The patch of dihydrofolate reductase, an enzyme from Hyphomicrobiales, that this binder has to cover is crowded with positive charge. Arginines and a lysine line a loop and the helix that follows it, while a glycine-rich stretch of the same loop offers little beyond its backbone. Between them sit a few greasy side chains, and a little acidic surface lies at one edge. A binder therefore has to answer the positive charge, stay slim where the glycines sit, and still bury some hydrophobic surface. The effects on binding described here, like the structures, are computed by a structure prediction model that scores the interface; none is measured.

Target sequence: MTAPKISLVVAVAQNGIIGRGGALPWRVRGDMKRFRAVTMGKPIIMGRRTWESLNGPLAGRSNLVVTRQEGYEAPGALTASSFDAAVSLAEDEAERLDADEICVIGGAEIFAEALPRASLLHWTEIAAEPEGDVAFPPFERTQWQEISCDRLPTHEGDTAEAVYRLLERR

Starting binder sequence: MTIKEQIREVIKEIEKVEKLLEISRKAEEYFRKNPEKQEEYELFKALRIALENILRELQGRLEELWDALEEEEKR

The two are predicted to dock like this:
Amino acid sequence: MTAPKISLVVAVAQNGIIGRGGALPWRVRGDMKRFRAVTMGKPIIMGRRTWESLNGPLAGRSNLVVTRQEGYEAPGALTASSFDAAVSLAEDEAERLDADEICVIGGAEIFAEALPRASLLHWTEIAAEPEGDVAFPPFERTQWQEISCDRLPTHEGDTAEAVYRLLERR
Amino acid sequence: MTIKEQIREVIKEIEKVEKLLEISRKAEEYFRKNPEKQEEYELFKALRIALENILRELQGRLEELWDALEEEEKR
């Protein structure tokens, strides 16, 4: 059995924004559906702020929260004091879940720590240029090969169109 | 209420909060550069933070409703 792949799962606006004030500056149902499909049954690693933006753990996935706060309570999730510690826990969870992938879901600081170790990017491009205060960290896009590209379906109430790209490290 | 009706209602609430956030952010910025108006600046900063928290909660509720609708449609 080989070690699970590490992936990042992110939706990014055309101007690089991934958030504003702890919220998303867009509404795209198809991206949420894709996020669920990619992450279901797998360990997911997130930072404390991302965890606090959720309404409890994401069901059907093993939630891991990176925080240096001692005694931090995250009911329904595992906590780790560093990204490396979180990966070690996630490898154990991947074995328990029979998963071949560990998904990193944010925020920007955790994405930056994960990028050097990741082999996959689940990259959703949101066709918008919103104002925001959090951007995806810089990376060398030329080191990544596009494996697939899918236009996501639009739904009533969506604020933007989106394209999902699966990128693999060359 | 049906799941679709709940979704429409949450989106309406999100849109209202987004309008209030736009106003609050503009007021906060207007007062930020005026040393004689620091009490007003702090007021609108606090309002912005509160509205951002409400928006996050509404977006989370919307995602839960989207999940519920997806499960209903699988039947």

The starting binder is a 75-residue minibinder that meets the target with two helices. From helix 1, Glu15 and Glu18 form salt bridges with target Arg27, and Arg8 pairs with target Glu156. Helix 2 carries more of the contact: Arg56 and Gln59 hydrogen-bond to the backbone of target Gly21 and Leu24, Trp66 lies across target Arg27 to Arg29 and Met32, and several acidic residues face target Arg29, Lys33 and Arg36.

The first round tests E70D, in helix 2. Glu70 forms salt bridges with target Arg29 and Lys33 and also rests against the lysine. The mutation is predicted to be beneficial, and it enters the current lead. Asp70 keeps the salt bridge with Arg29 and the contact with Lys33, but its salt bridge with Lys33 is gone. The acid's charge is preserved; why the shorter version should score better is not something the contacts explain.

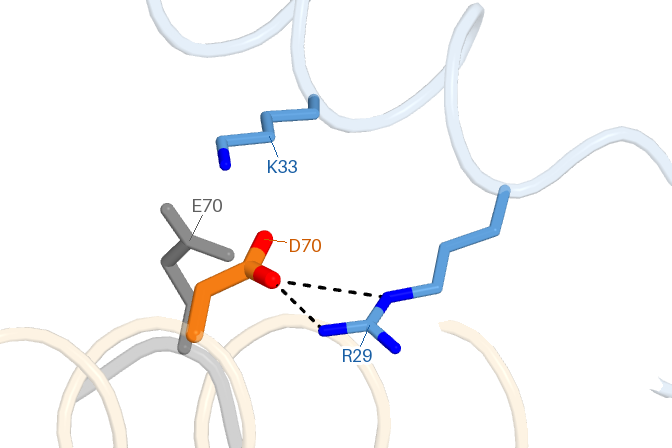
Close-up of E70D, with the old side chain in gray, the new one in orange, and target residues Arg29 and Lys33 in blue. Each close-up shows one of several predicted models, with close polar atoms joined by dashes; the text counts only contacts that most of the models share.

Next come two mutations together, E15D in helix 1 and D70V in helix 2. Glu15 holds a salt bridge with target Arg27, while Asp70 pairs with target Arg29 and touches Lys33. The calculation strongly disfavors the pair, and the current lead stays as it is. The model no longer places the binder with any confidence, so there are no new contacts to read. Valine cannot pair with an arginine, which probably hurts, but the round does not separate its effect from that of E15D.

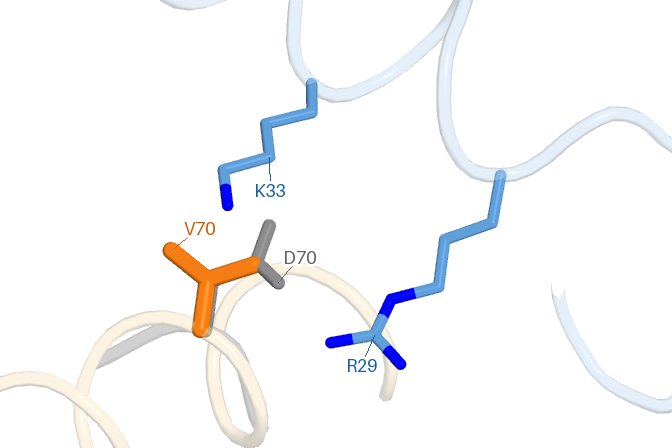
Close-up of D70V, laid onto the earlier design's pose, with target residues Arg29 and Lys33.

Position 15 returns alone as E15R, replacing the acid that bridges to target Arg27 with a base. This mutation is predicted to be deleterious and is not kept. Arg15 now sits close to Arg27 with the same charge, so a likely reason is that an attraction has been exchanged for a repulsion.

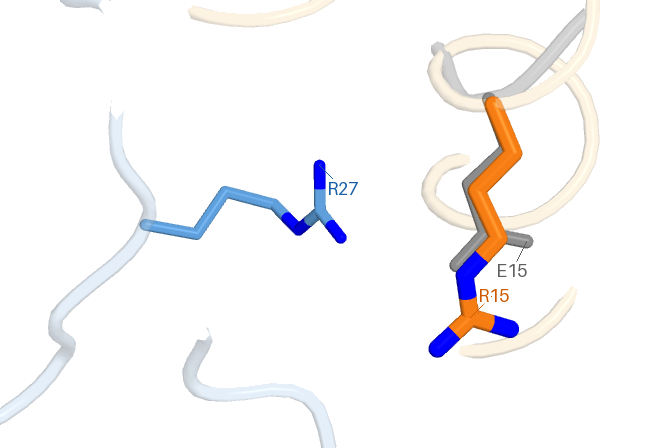
Close-up of E15R, with target residue Arg27.

W66E removes the large aromatic residue of helix 2, which spans target Arg27, Val28, Arg29 and Met32. The calculation disfavors it, and Trp66 stays. Glu66 does gain a salt bridge with Arg29 and still touches Met32, but contact with Arg27 and Val28 disappears. Nearby pairings also shift: Asp70 moves from Arg29 to target Arg36, and Glu73 loses its salt bridge with Arg29. The likely lesson is that one more acid, at a site already rich in them, does not replace the broad surface of an aromatic ring.

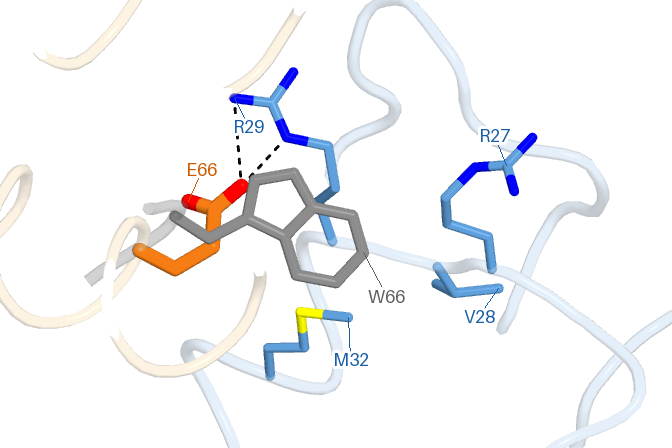
Close-up of W66E, with target residues Arg27, Val28, Arg29 and Met32.

In E52R, the mutation falls where helix 2 passes the glycine-rich loop, and Glu52 lies against target Gly21. It is predicted to be strongly deleterious, so the current lead is unchanged. Arg52 makes only glancing contact with Gly21 and Ala23, and its neighbors suffer too: Leu55 loses Ala23, and Arg56 loses its hydrogen bond to the backbone of Gly21. A plausible reason is size, since the longer arginine may not fit where the helix runs so close to the loop.

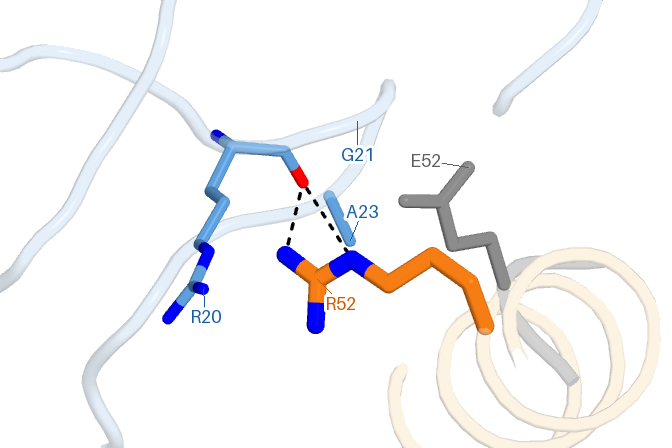
Close-up of E52R, with target residues Arg20, Gly21 and Ala23.

Another paired round combines N53K and D67E, both in helix 2. Asn53 has no lasting contact with the target, whereas Asp67 touches target Arg36 and forms a salt bridge with it. Together the two are favored by the calculation, and both are carried forward. Lys53 still makes no steady contact. Glu67 remains against Arg36, although the salt bridge is not registered in this model, and Ile11 in helix 1 picks up a contact with target Gly157. Glutamate at least retains the negative charge that suits Arg36, but the gain belongs to the pair and cannot be assigned to either member.

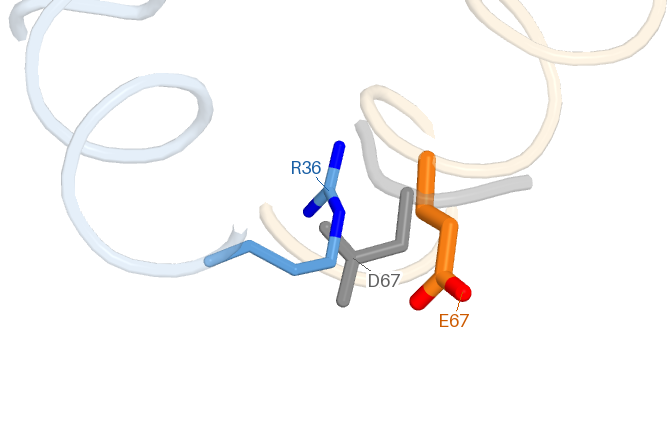
Close-up of D67E, with target residue Arg36.

Q59V changes a helix 2 residue whose side chain hydrogen-bonds to the backbone of target Leu24. The predicted effect is severely deleterious, and Gln59 is retained. Val59 has no steady contact with the target; Ile11 also loses Arg27 and Gly157, and Leu55 loses Ala23. Valine has no polar group with which to make the lost hydrogen bond, which is the simplest explanation.

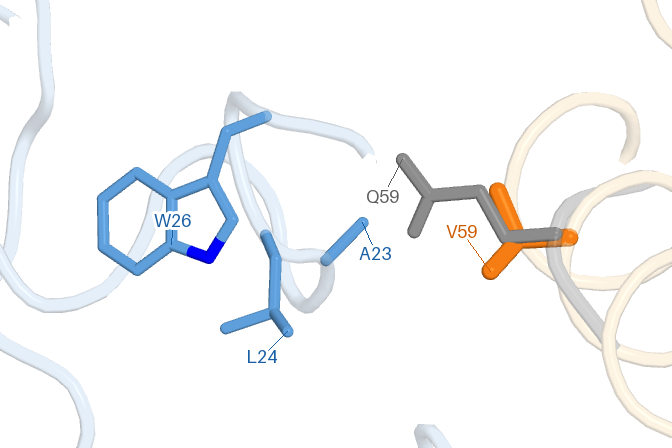
Close-up of Q59V, with target residues Ala23, Leu24 and Trp26.

E63R reverses the charge at a helix 2 position where Glu63 lies against target Met32. It is predicted to be beneficial, and Arg63 becomes part of the current lead. The new side chain keeps Met32 and adds target Leu58, while Gln59 gains contact with Leu24 and Ile11 gives up Gly157. Arginine's greater size probably helps, letting it cover more of this mostly nonpolar spot.

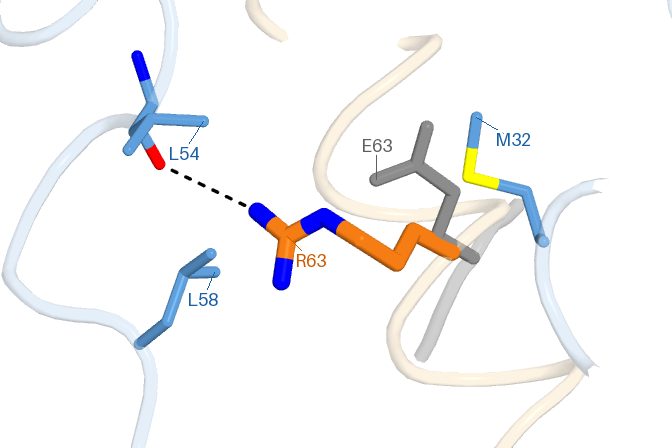
Close-up of E63R, with target residues Met32, Leu54 and Leu58.

Helix 1 is the setting for E22G. Glu22 sits near target Glu131, an acid facing an acid. The mutation is predicted to be neutral, and the current lead keeps its glutamate. Gly22 has no steady contact with the target. Relief from the like charge may be offset by glycine's tendency to loosen a helix, though the contacts alone cannot show this.

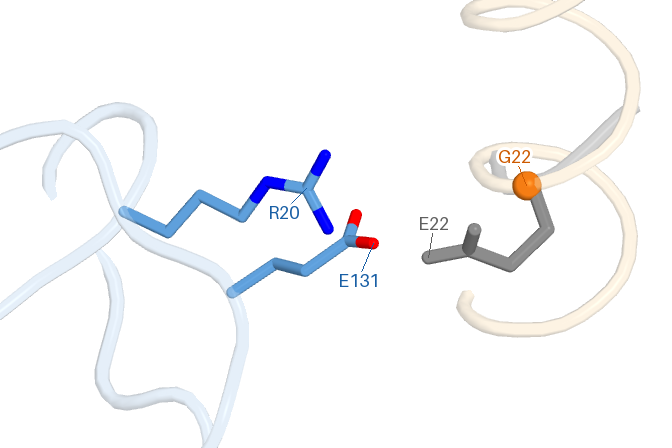
Close-up of E22G, with target residues Arg20 and Glu131.

With E15M, position 15 is tested again, this time with a side chain that is neutral and greasy. Glu15 still forms its salt bridge with target Arg27. The calculation disfavors the mutation heavily, and it is dropped. The model finds no pose it trusts. Methionine cannot pair with Arg27, which fits the loss, yet charge alone does not explain why it fares worse than arginine did here.

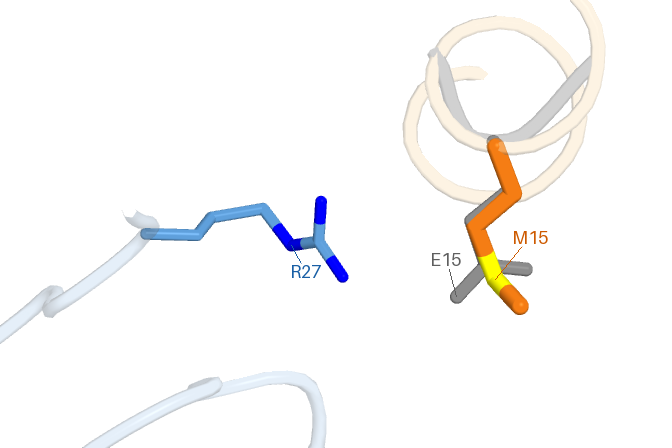
Close-up of E15M, laid onto the earlier design's pose, with target residue Arg27.

R25W replaces a helix 1 arginine that lies against target Arg20 despite their matching charges. One might expect an aromatic residue to be welcome here, but the mutation is predicted to be deleterious, and Arg25 remains. Trp25 still rests on Arg20, and the like-charge approach is gone, so the listed contacts do not account for the penalty.

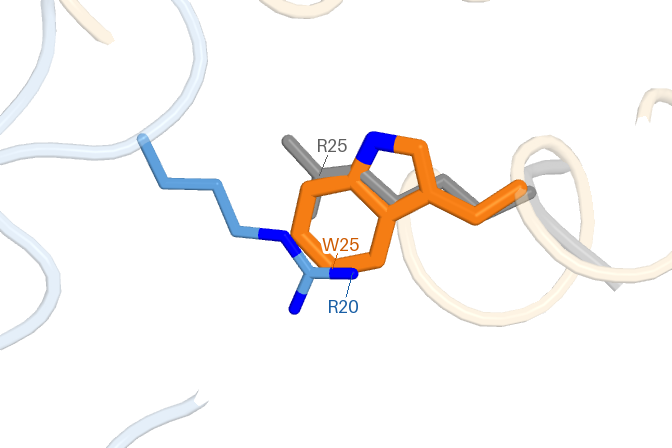
Close-up of R25W, with target residue Arg20.

I14W enlarges a helix 1 residue that only grazes target Arg27. Its predicted effect is strongly deleterious, and the current lead keeps Ile14. Confidence in the binder's placement is lost, leaving no contacts to interpret. Tryptophan is much bulkier than isoleucine, so crowding is the likeliest cause.

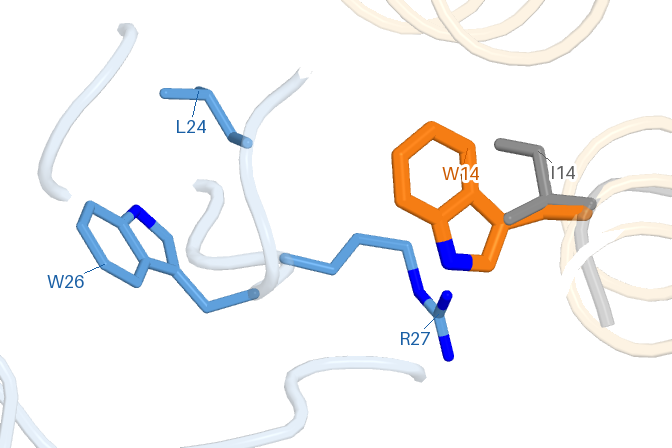
Close-up of I14W, laid onto the earlier design's pose, with target residues Leu24, Trp26 and Arg27.

E28Q takes the charge off a helix 1 residue that has no steady contact with the target. The calculation treats it as neutral, and Glu28 stays. Gln28 makes no steady contact either, which is probably why so little changes.

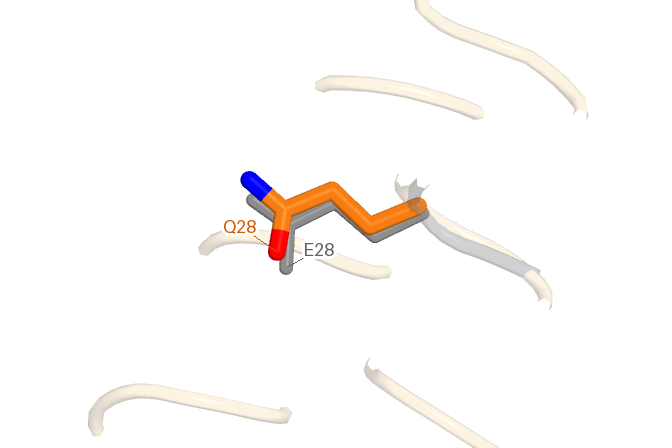
Close-up of E28Q, with no target residue close enough to be drawn.

Q59R revisits position 59 with a side chain that is polar but also long and charged. Gln59 now touches target Ala23 and Leu24 and keeps its hydrogen bond to the backbone of Leu24. The mutation is predicted to be severely deleterious and is not adopted. Arg59 does hydrogen-bond to the backbone of both Leu24 and Trp26, but it also comes close to target Arg27. That like charge is a reasonable explanation for the loss, since hydrogen bonding is maintained.

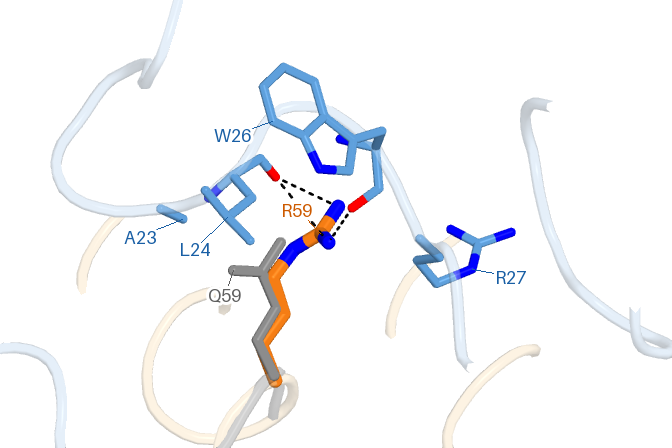
Close-up of Q59R, with target residues Ala23, Leu24, Trp26 and Arg27.

R63F puts an aromatic ring where Arg63 covers target Met32 and Leu58. It is predicted to be neutral, so Arg63 stays in place. Phe63 keeps Met32 but not Leu58. The spot seems to accept either a long charged side chain or a bulky nonpolar one, perhaps because both offer nonpolar surface to Met32.

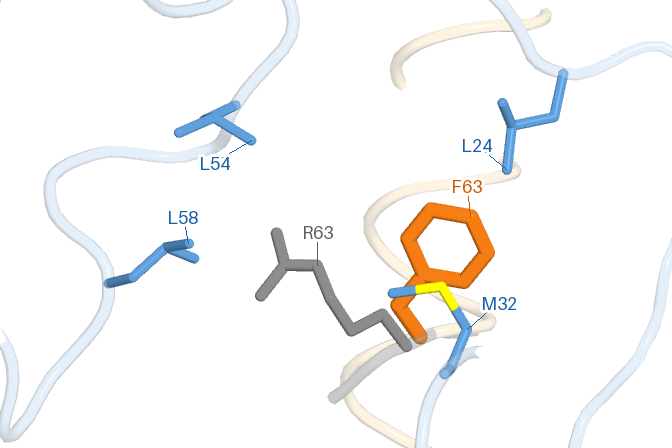
Close-up of R63F, with target residues Leu24, Met32, Leu54 and Leu58.

The best design therefore carries four mutations relative to the start, E70D, N53K, D67E and E63R, and is predicted to bind far better than the starting binder. In its modelled interface, Glu67 both touches target Arg36 and forms a salt bridge with it.

Final binder sequence: MTIKEQIREVIKEIEKVEKLLEISRKAEEYFRKNPEKQEEYELFKALRIALEKILRELQGRLRELWEALDEEEKR

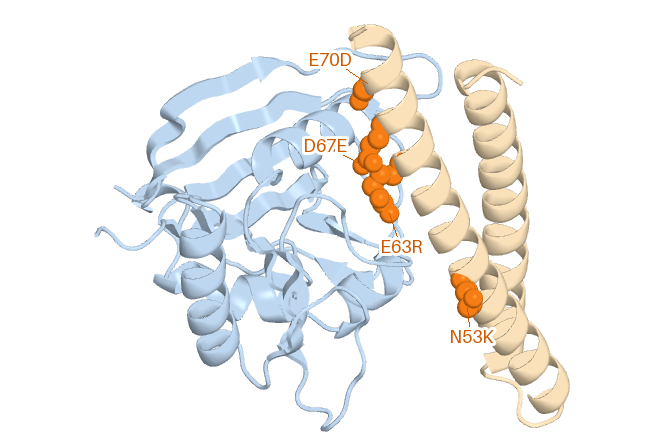
The whole final complex, with the target in pale blue, the binder in pale orange, and the side chains that differ from the start shown as orange spheres.

What this target wants, as far as the predictions go, is acid opposite its arginines, and at particular places. At position 15 they favor glutamate facing Arg27: arginine and methionine both lose, while aspartate was tried only alongside D70V and remains unresolved. At position 70 they favor an acid, with aspartate ahead of glutamate; valine appeared only in that same failed pair. Position 67 carries an acid facing Arg36, though the benefit of lengthening it cannot be separated from N53K.

Acid is not the answer everywhere. Position 66 needs broad aromatic surface across Arg27 to Met32, and glutamate there is disfavored even with a new salt bridge. Position 63 prefers arginine to glutamate and tolerates phenylalanine, so larger side chains that can cover Met32 look suitable. Position 59 calls for a side chain that is polar and uncharged, able to reach the backbone of Leu24: valine loses the hydrogen bond, and arginine brings positive charge toward Arg27.

The predictions also advise against added bulk where the helices run close to the target, as with arginine at position 52 and tryptophan at position 14. Tryptophan at position 25 is disfavored as well, for reasons the contacts leave open. Positions 22 and 28 appear permissive to the single changes tried, which makes them weak places to look for predicted affinity.